# Point and paired mutations in a minibinder against a Hamiltosporidium nucleosome assembly protein

Target, the nucleosome assembly protein from Hamiltosporidium (possibly a single domain): MIDENVEEIQKRLLNIQEELDNEYIEYTKRDFELKLSHYTQIKPILDQRDLIFADLKNPWELCFLNYEMGCELLPIDKNNKVIADFIENIKVWYEENYFCCVEISFTDTNPYFSNKKLLKKFSVLSEETENTKINWTEKINAPIFQFFEEEEDILETFDVLYEMYVNAIFYLSLAEELESQ

Starting binder, 75 residues: MSFRKNLRKLLKFVIDDDDEIDRIVDEIEDIFDKLEEEAAKKGSKSKKRARRYRRNFFKELARRARAAWIKKLLR

The two are predicted to dock like this:
């Protein structure tokens, strides 16, 4: 069906593509290592910020509501209003061995599931993942829950959460309670 | 509902004229509505691409607004 000269050319092209794919893997490793290094430098500053946030009322709810890409991750009610009042805390970080990590804590009044915390860790190099199984009481669909239950497009959701987490003081400053003064 | 409100909040850091902000919000919302409408006709890969453009737009606008906010705080 395919003449032998065409098969030899195809084999050569596949070997070249393999070399390109290997270089992309090395690029991905270096990109992650830079992100981890930077996160490690800012972690003590973020920890100081988180101690101050712990004295505020619902700071993470306000951050989510004032970051449009964060709003899009959360469920909506019958009136198309974003539901964010069940979120108590969030942590977003990088770990060694190429892991991206998110932990969200929920209020005791959360009507949707019984978990107090959901954790997701996933590798950018492999299929390796650690996921808290959601113990649903009343299942509700939203991209944030798909992030914890599924493996598709999880890096994009992680990037949204990391952006909000690192810049949370800015998003908090946009809250109407602060602007209305 | 949240899209216009959040977009307006960010634009206030880079534009002083409220009427100009209102026009820009309308134009941007129309652009993204049309982009999402066309992506819906083409399938799931096009829908993901449209969401990525929207995300990148808000990320860049937020970066610029944040820079302006920091300058005000340092004065």
């Amino acid at each position: 069906m395919i003449d032998e000269n065409v098969e030899e050319i195809q084999k050569r092209l596949l070997n070249i593509q393999e070399e390109l794919d290997n270089e992309y893997i090395e690029y991905t490793k270096r990109d992650f290592e830079l992100k981890l290094s930077h996160y490690t430098q800012i972690k003590p500053i973020l920890d100081q910020r988180d101690l101050i946030f712990a004295d505020l009322k619902n700071p993470w709810e306000l951050c989510f509501l004032n970051y449009e890409m964060g709003c899009e991750l959360l469920p909506i009610d019958k009136n198309n209003k974003v539901i964010a009042d069940f979120i108590e805390n969030i942590k977003v970080w990088y770990e060694e061995n190429y892991f991206c990590c998110v932990e969200i804590s929920f209020t005791d009044t959360n009507p949707y599931f019984s978990n107090k915390k959901l954790l997701k860790k996933f590798s950018v190099l492999s299929e390796e993942t650690e996921n808290t199984k959601i113990n649903w009481t009343e299942k509700i669909n939203a991209p944030i829950f798909q992030f914890f239950e599924e493996e598709e497009d999880i890096l994009e959701t992680f990037d949204v959460l990391y952006e909000m987490y690192v810049n949370a003081i800015f998003y908090l400053s946009l809250a109407e309670e602060l602007e209305s003064q | 509902m949240s899209f216009r409100k959040n977009l307006r909040k960010l634009l206030k850091f880079v534009i002083d004229d409220d009427d100009e902000i209102d026009r820009i919000v309308d134009e941007i919302e129309d652009i993204f509505d049309k982009l999402e409408e066309e992506a819906a006709k083409k399938g799931s890969k096009s829908k993901k691409r449209a969401r990525r453009y929207r995300r990148n737009f808000f990320k860049e606008l937020a970066r610029r607004a944040r820079a302006a906010w920091i300058k005000k705080l340092l004065r």

The site on the target is largely helical. It combines acidic residues, including E68, E72, E156 and E163, with nonpolar surface at M69 and around I169, F170 and L174. The binder approaches it with helices 1 and 3. Below, target residues are marked as such, and all others belong to the binder.

Nothing here is measured in a laboratory: the structures are predicted, and each effect is judged by a computed score for the interface.

## 1. K34Q

K34, in helix 2, makes no lasting contact with the target. With glutamine in its place, predicted binding is unchanged. Q34 also stays clear of the interface, and the starting design remains the current lead.

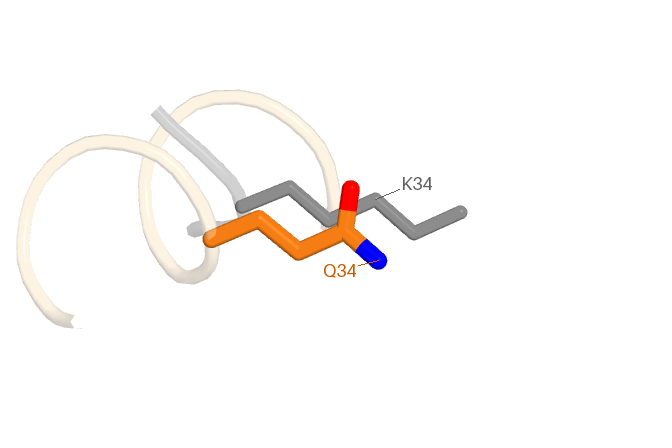
K34Q is shown with the old side chain gray and the new one orange, while target residues, blue in close-ups, are too distant to appear. Throughout, dashed lines are the polar contacts of just the one model drawn; the text goes by what most predictions agree on, which may be fewer bonds.

## 2. S44K

S44, in helix 3, has no stable partner on the target. The lysine variant scores about level with the current lead and is not kept. K44 finds no partner either, and the loss of packing by N6 on target E68 and K9 on target L174 has no evident cost.

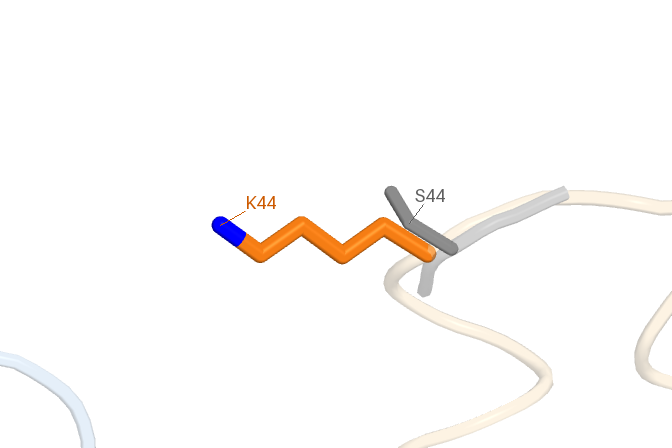
S44K is shown with no target residue near enough to draw.

## 3. K59L

K59, further along helix 3, does not consistently touch the target. Leucine improves predicted binding, and this variant becomes the current lead. L59 rests against target Y67 and E163, while R55 gains packing with target E156 and K9 loses it with target L174. A compact nonpolar side chain probably covers this surface better than a flexible, charged one.

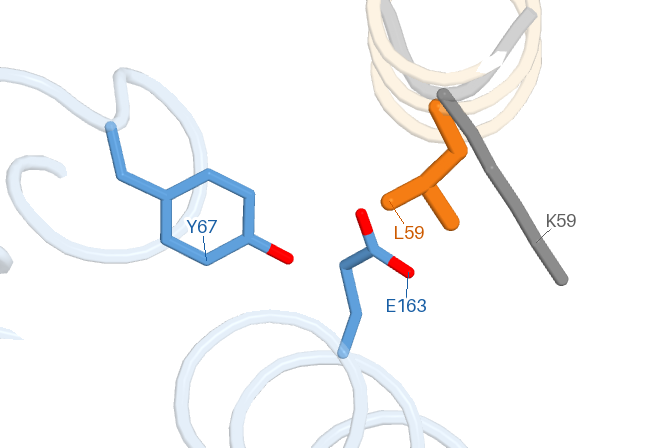
K59L is shown with target Y67 and E163.

## 4. A65M

A65, in helix 3, only grazes target F170. The modelled interaction gets much weaker with methionine, and the binder can no longer be placed reliably. There may be too little room here for a long side chain.

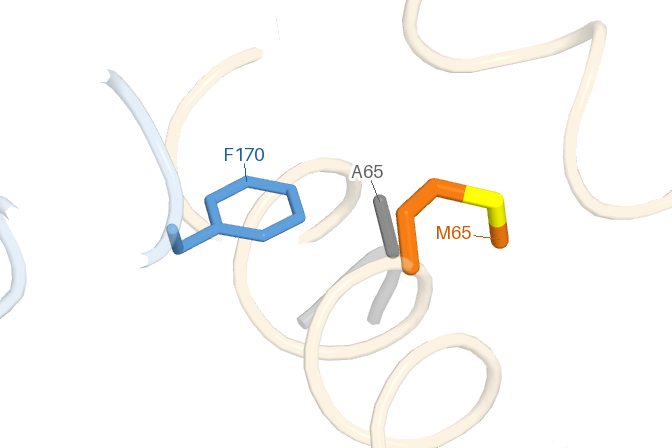
A65M is shown beside target F170.

## 5. R55K and R66G

In helix 3, R55 lies against target M69, E156 and V160. R66 forms a salt bridge with target E163, hydrogen-bonds to target N167 and leans on target N167 and F170. The double variant is far inferior by the score and has no dependable bound structure. Glycine removes a well-connected side chain and tends to destabilize helices, a plausible cause, but neither mutation is tested alone.

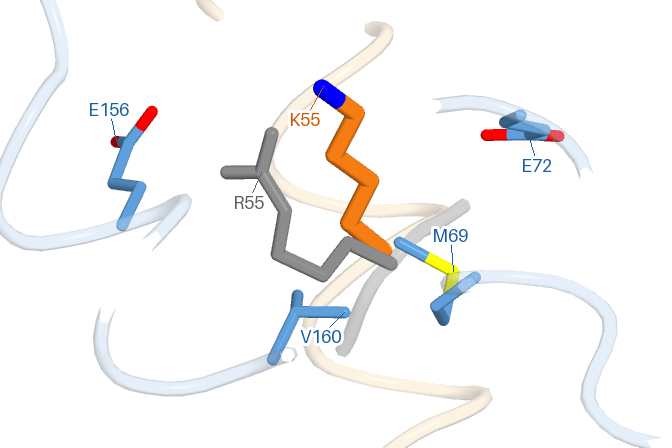
R55K is shown with target M69, E72, E156 and V160.

## 6. L10F

L10, in helix 1, sits against target F170. Phenylalanine greatly reduces predicted binding and leaves the binder's placement uncertain. Both side chains are hydrophobic, so the likely problem is the size and rigidity of the ring.

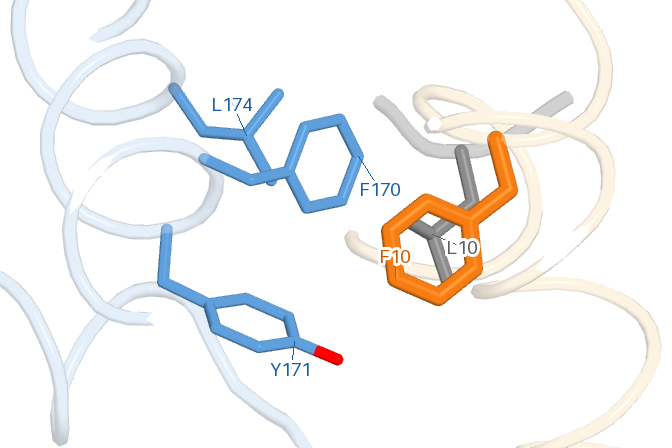
L10F is shown with target F170, Y171 and L174.

## 7. W69R

W69, late in helix 3, covers target I169, F170 and S173. Arginine makes the modelled interaction much weaker. R69 hydrogen-bonds to target S173 but gives up the packing, and a new contact between K9 and target L178 does not compensate. This patch appears to need nonpolar cover more than a polar partner.

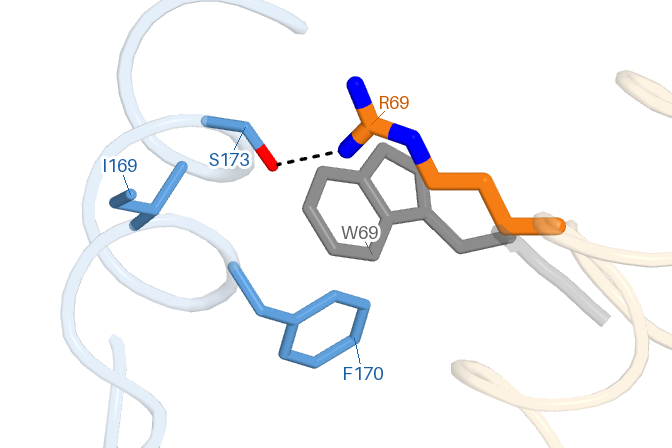
W69R is shown with target I169, F170 and S173.

## 8. W69L

The same tryptophan, spanning target I169, F170 and S173, now becomes leucine. Predicted binding is reduced, though less severely than with arginine. L69 reaches only target F170. Together, the two variants suggest that both the nonpolar character and the breadth of the indole ring matter.

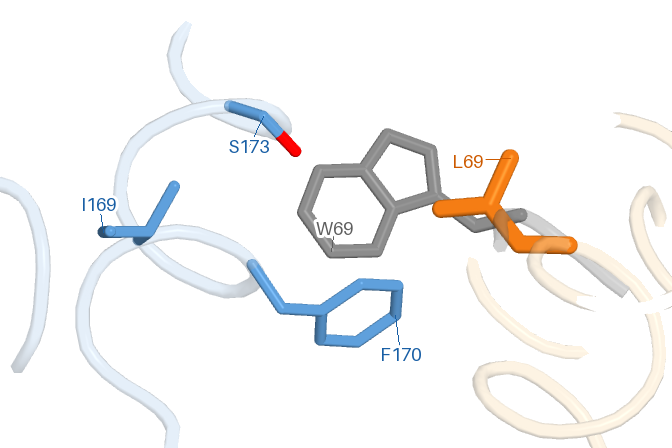
W69L is shown with target I169, F170 and S173.

## 9. A62M

A62, in helix 3, lightly brushes target F170 and Y171. By the score, the methionine variant is far inferior. M62 contacts target E163 and Y171, but R55 loses target V160 and L59 loses target Y67. The added bulk may prop the helix away from the surface, so that new contacts come at the expense of existing ones.

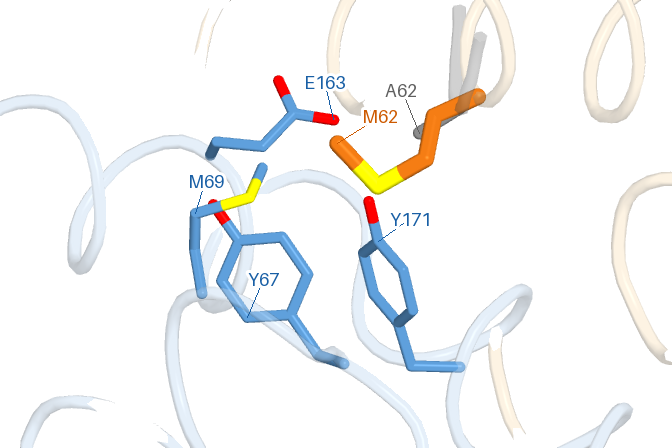
A62M is shown with target Y67, M69, E163 and Y171.

## 10. K9R

K9, in helix 1, hydrogen-bonds to target N66 and the backbone of target L174. Predicted binding falls sharply with arginine, and no trustworthy arrangement of the complex emerges. Because the charge is preserved, the broader guanidinium group may simply not fit where the lysine amine does.

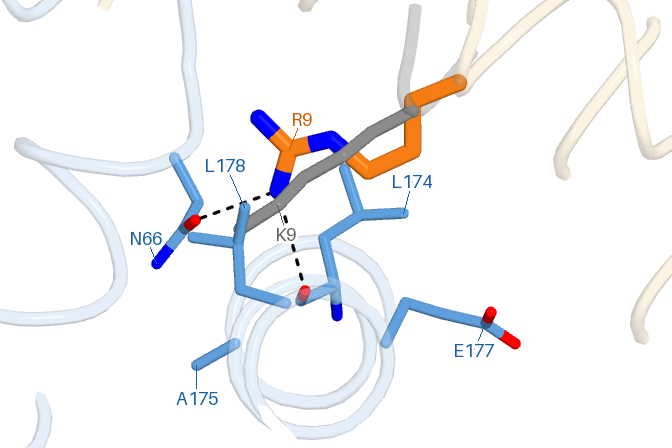
K9R is shown with target N66, L174, A175, E177 and L178.

## 11. R52E

R52, in helix 3, forms a salt bridge with target E156. Reversing its charge leaves predicted binding essentially unchanged, and the current lead keeps arginine. E52 sits near the like-charged target E156, and K48 loses a salt bridge to target E152. These contacts do not explain the neutral result, although exposed ion pairs often contribute little.

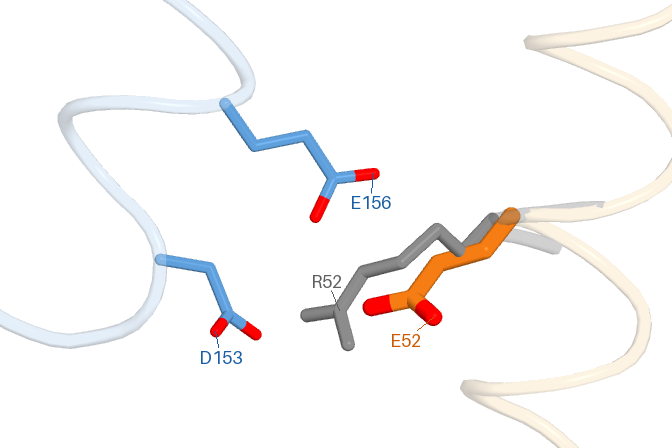
R52E is shown with target D153 and E156.

## 12. S2T and R55F

S2, in helix 1, hydrogen-bonds to target E68, while R55 lies across target M69, E156 and V160. The pair of mutations is superior by the score, and both join K59L in the current lead.

T2 keeps the hydrogen bond and adds packing against target C71, and F55 settles on target M69, D159 and V160. Elsewhere, R54 gains contact with target M69, while K48 loses its bridge to target E152 and L59 no longer meets target Y67. An aromatic ring plausibly suits the methionine and valine beneath it, but the gain cannot be assigned to either mutation alone.

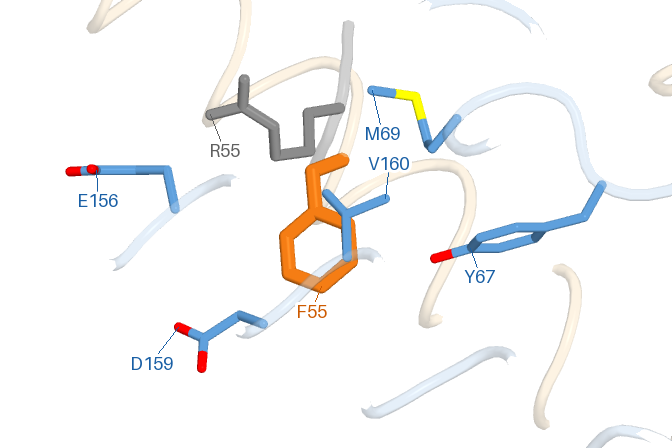
R55F is shown with target Y67, M69, E156, D159 and V160.

## 13. R51N and F58N

In helix 3, R51 makes only glancing contact with target M69, whereas F58 presses against target E68 and M69. With asparagine at both positions, the modelled interaction gets much weaker and the binding mode is unresolved. Loss of the aromatic packing seems the likelier cause, though the two effects are not separated.

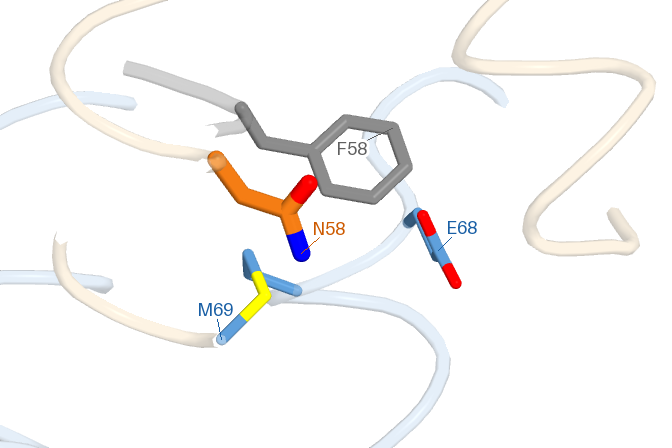
F58N is shown with target E68 and M69.

## 14. R54K

R54, in helix 3, forms salt bridges with target E68 and E72 and lies along target M69 and E72. Lysine improves predicted binding and is carried into the current lead. K54 retains the packing and the bridge to target E72 but no longer pairs with target E68. No new contact accounts for the gain; the slimmer side chain may fit more easily.

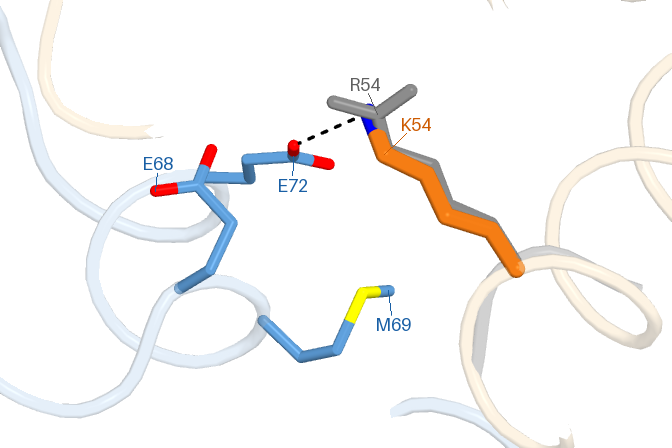
R54K is shown with target E68, M69 and E72.

## 15. F3M

F3, in helix 1, rests on target E68 and hydrogen-bonds to it through the binder backbone. The methionine variant is inferior by the score. M3 keeps these contacts, but hydrogen bonds from T2 to target E68 and from N6 to the backbone of target L65 disappear, as does the bridge from R52 to target E156. The ring may help hold the binder in register.

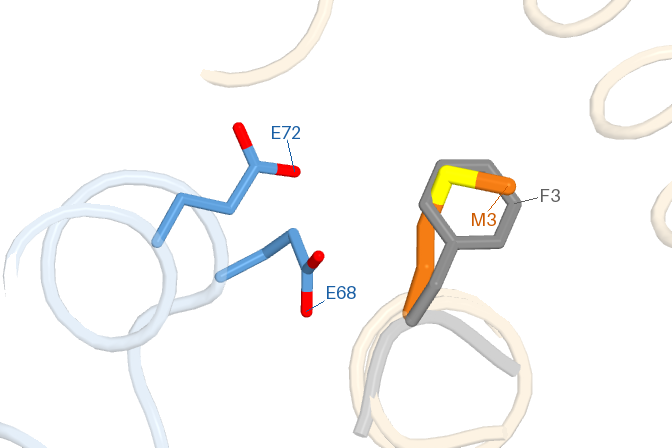
F3M is shown with target E68 and E72.

## 16. F3V

F3, with its packing and backbone hydrogen bond to target E68, now becomes valine. Predicted binding is reduced. V3 preserves the local contacts, yet N6 again loses its bond to target L65, which supports a positioning role for phenylalanine.

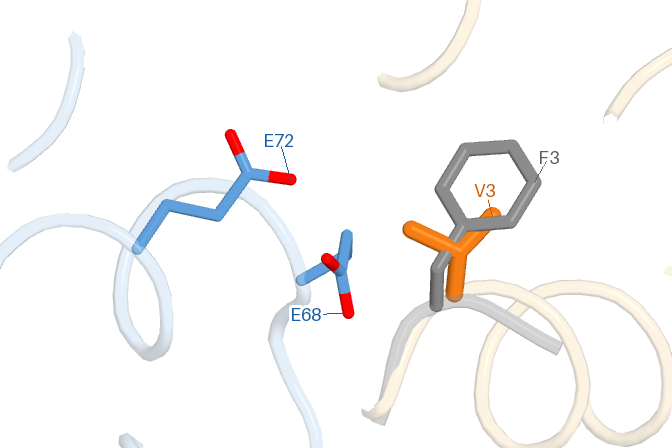
F3V is shown with target E68 and E72.

## 17. F3V and R66K

In the current lead, F3 contacts target E68, while R66 hydrogen-bonds to target N167 and lies against target N167 and F170. The modelled interaction gets weaker with the two mutations. V3 and K66 keep those contacts and K66 adds a salt bridge to target E163, but the bond from N6 to target L65 is again missing. The result resembles F3V alone, suggesting that R66K neither rescues it nor adds much harm.

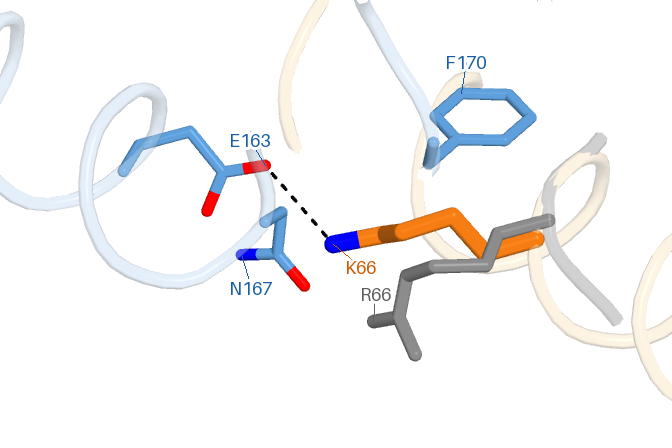
R66K is shown with target E163, N167 and F170.

## The final design

The best design is variant 14, which carries S2T, R54K, R55F and K59L. It is far superior to the starting binder by the score, and its interface is predicted with confidence.

Final sequence: MTFRKNLRKLLKFVIDDDDEIDRIVDEIEDIFDKLEEEAAKKGSKSKKRARRYKFNFFLELARRARAAWIKKLLR

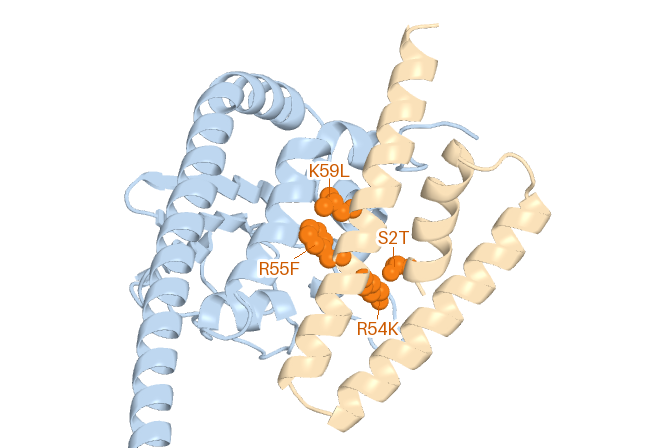
The final complex is shown with the target pale blue, the binder pale orange and the side chains that differ from the start as orange spheres.

## What this target wants from a binder

The predictions favor closely fitted nonpolar packing, despite the site's many acidic residues. L10, F13 and W69 surround target F170, with leucine preferred over phenylalanine at position 10 and a broad aromatic ring at 69. F55 and F58 cover target M69, though the evidence for each comes from paired mutations, and leucine outperforms lysine at 59.

Among the polar contacts, the predictions favor lysine over arginine at position 9, facing target N66, and at 54, facing target E72. They also support a long basic side chain at 66, near target N167. Around target E68, they favor keeping T2, F3 and N6, where phenylalanine appears to steady its neighbors' hydrogen bonds.

The predictions argue against bulky replacements for A62 and A65, and against trading interface aromatics for smaller or polar residues. Charge changes at positions 34, 44 and 52 make little computed difference.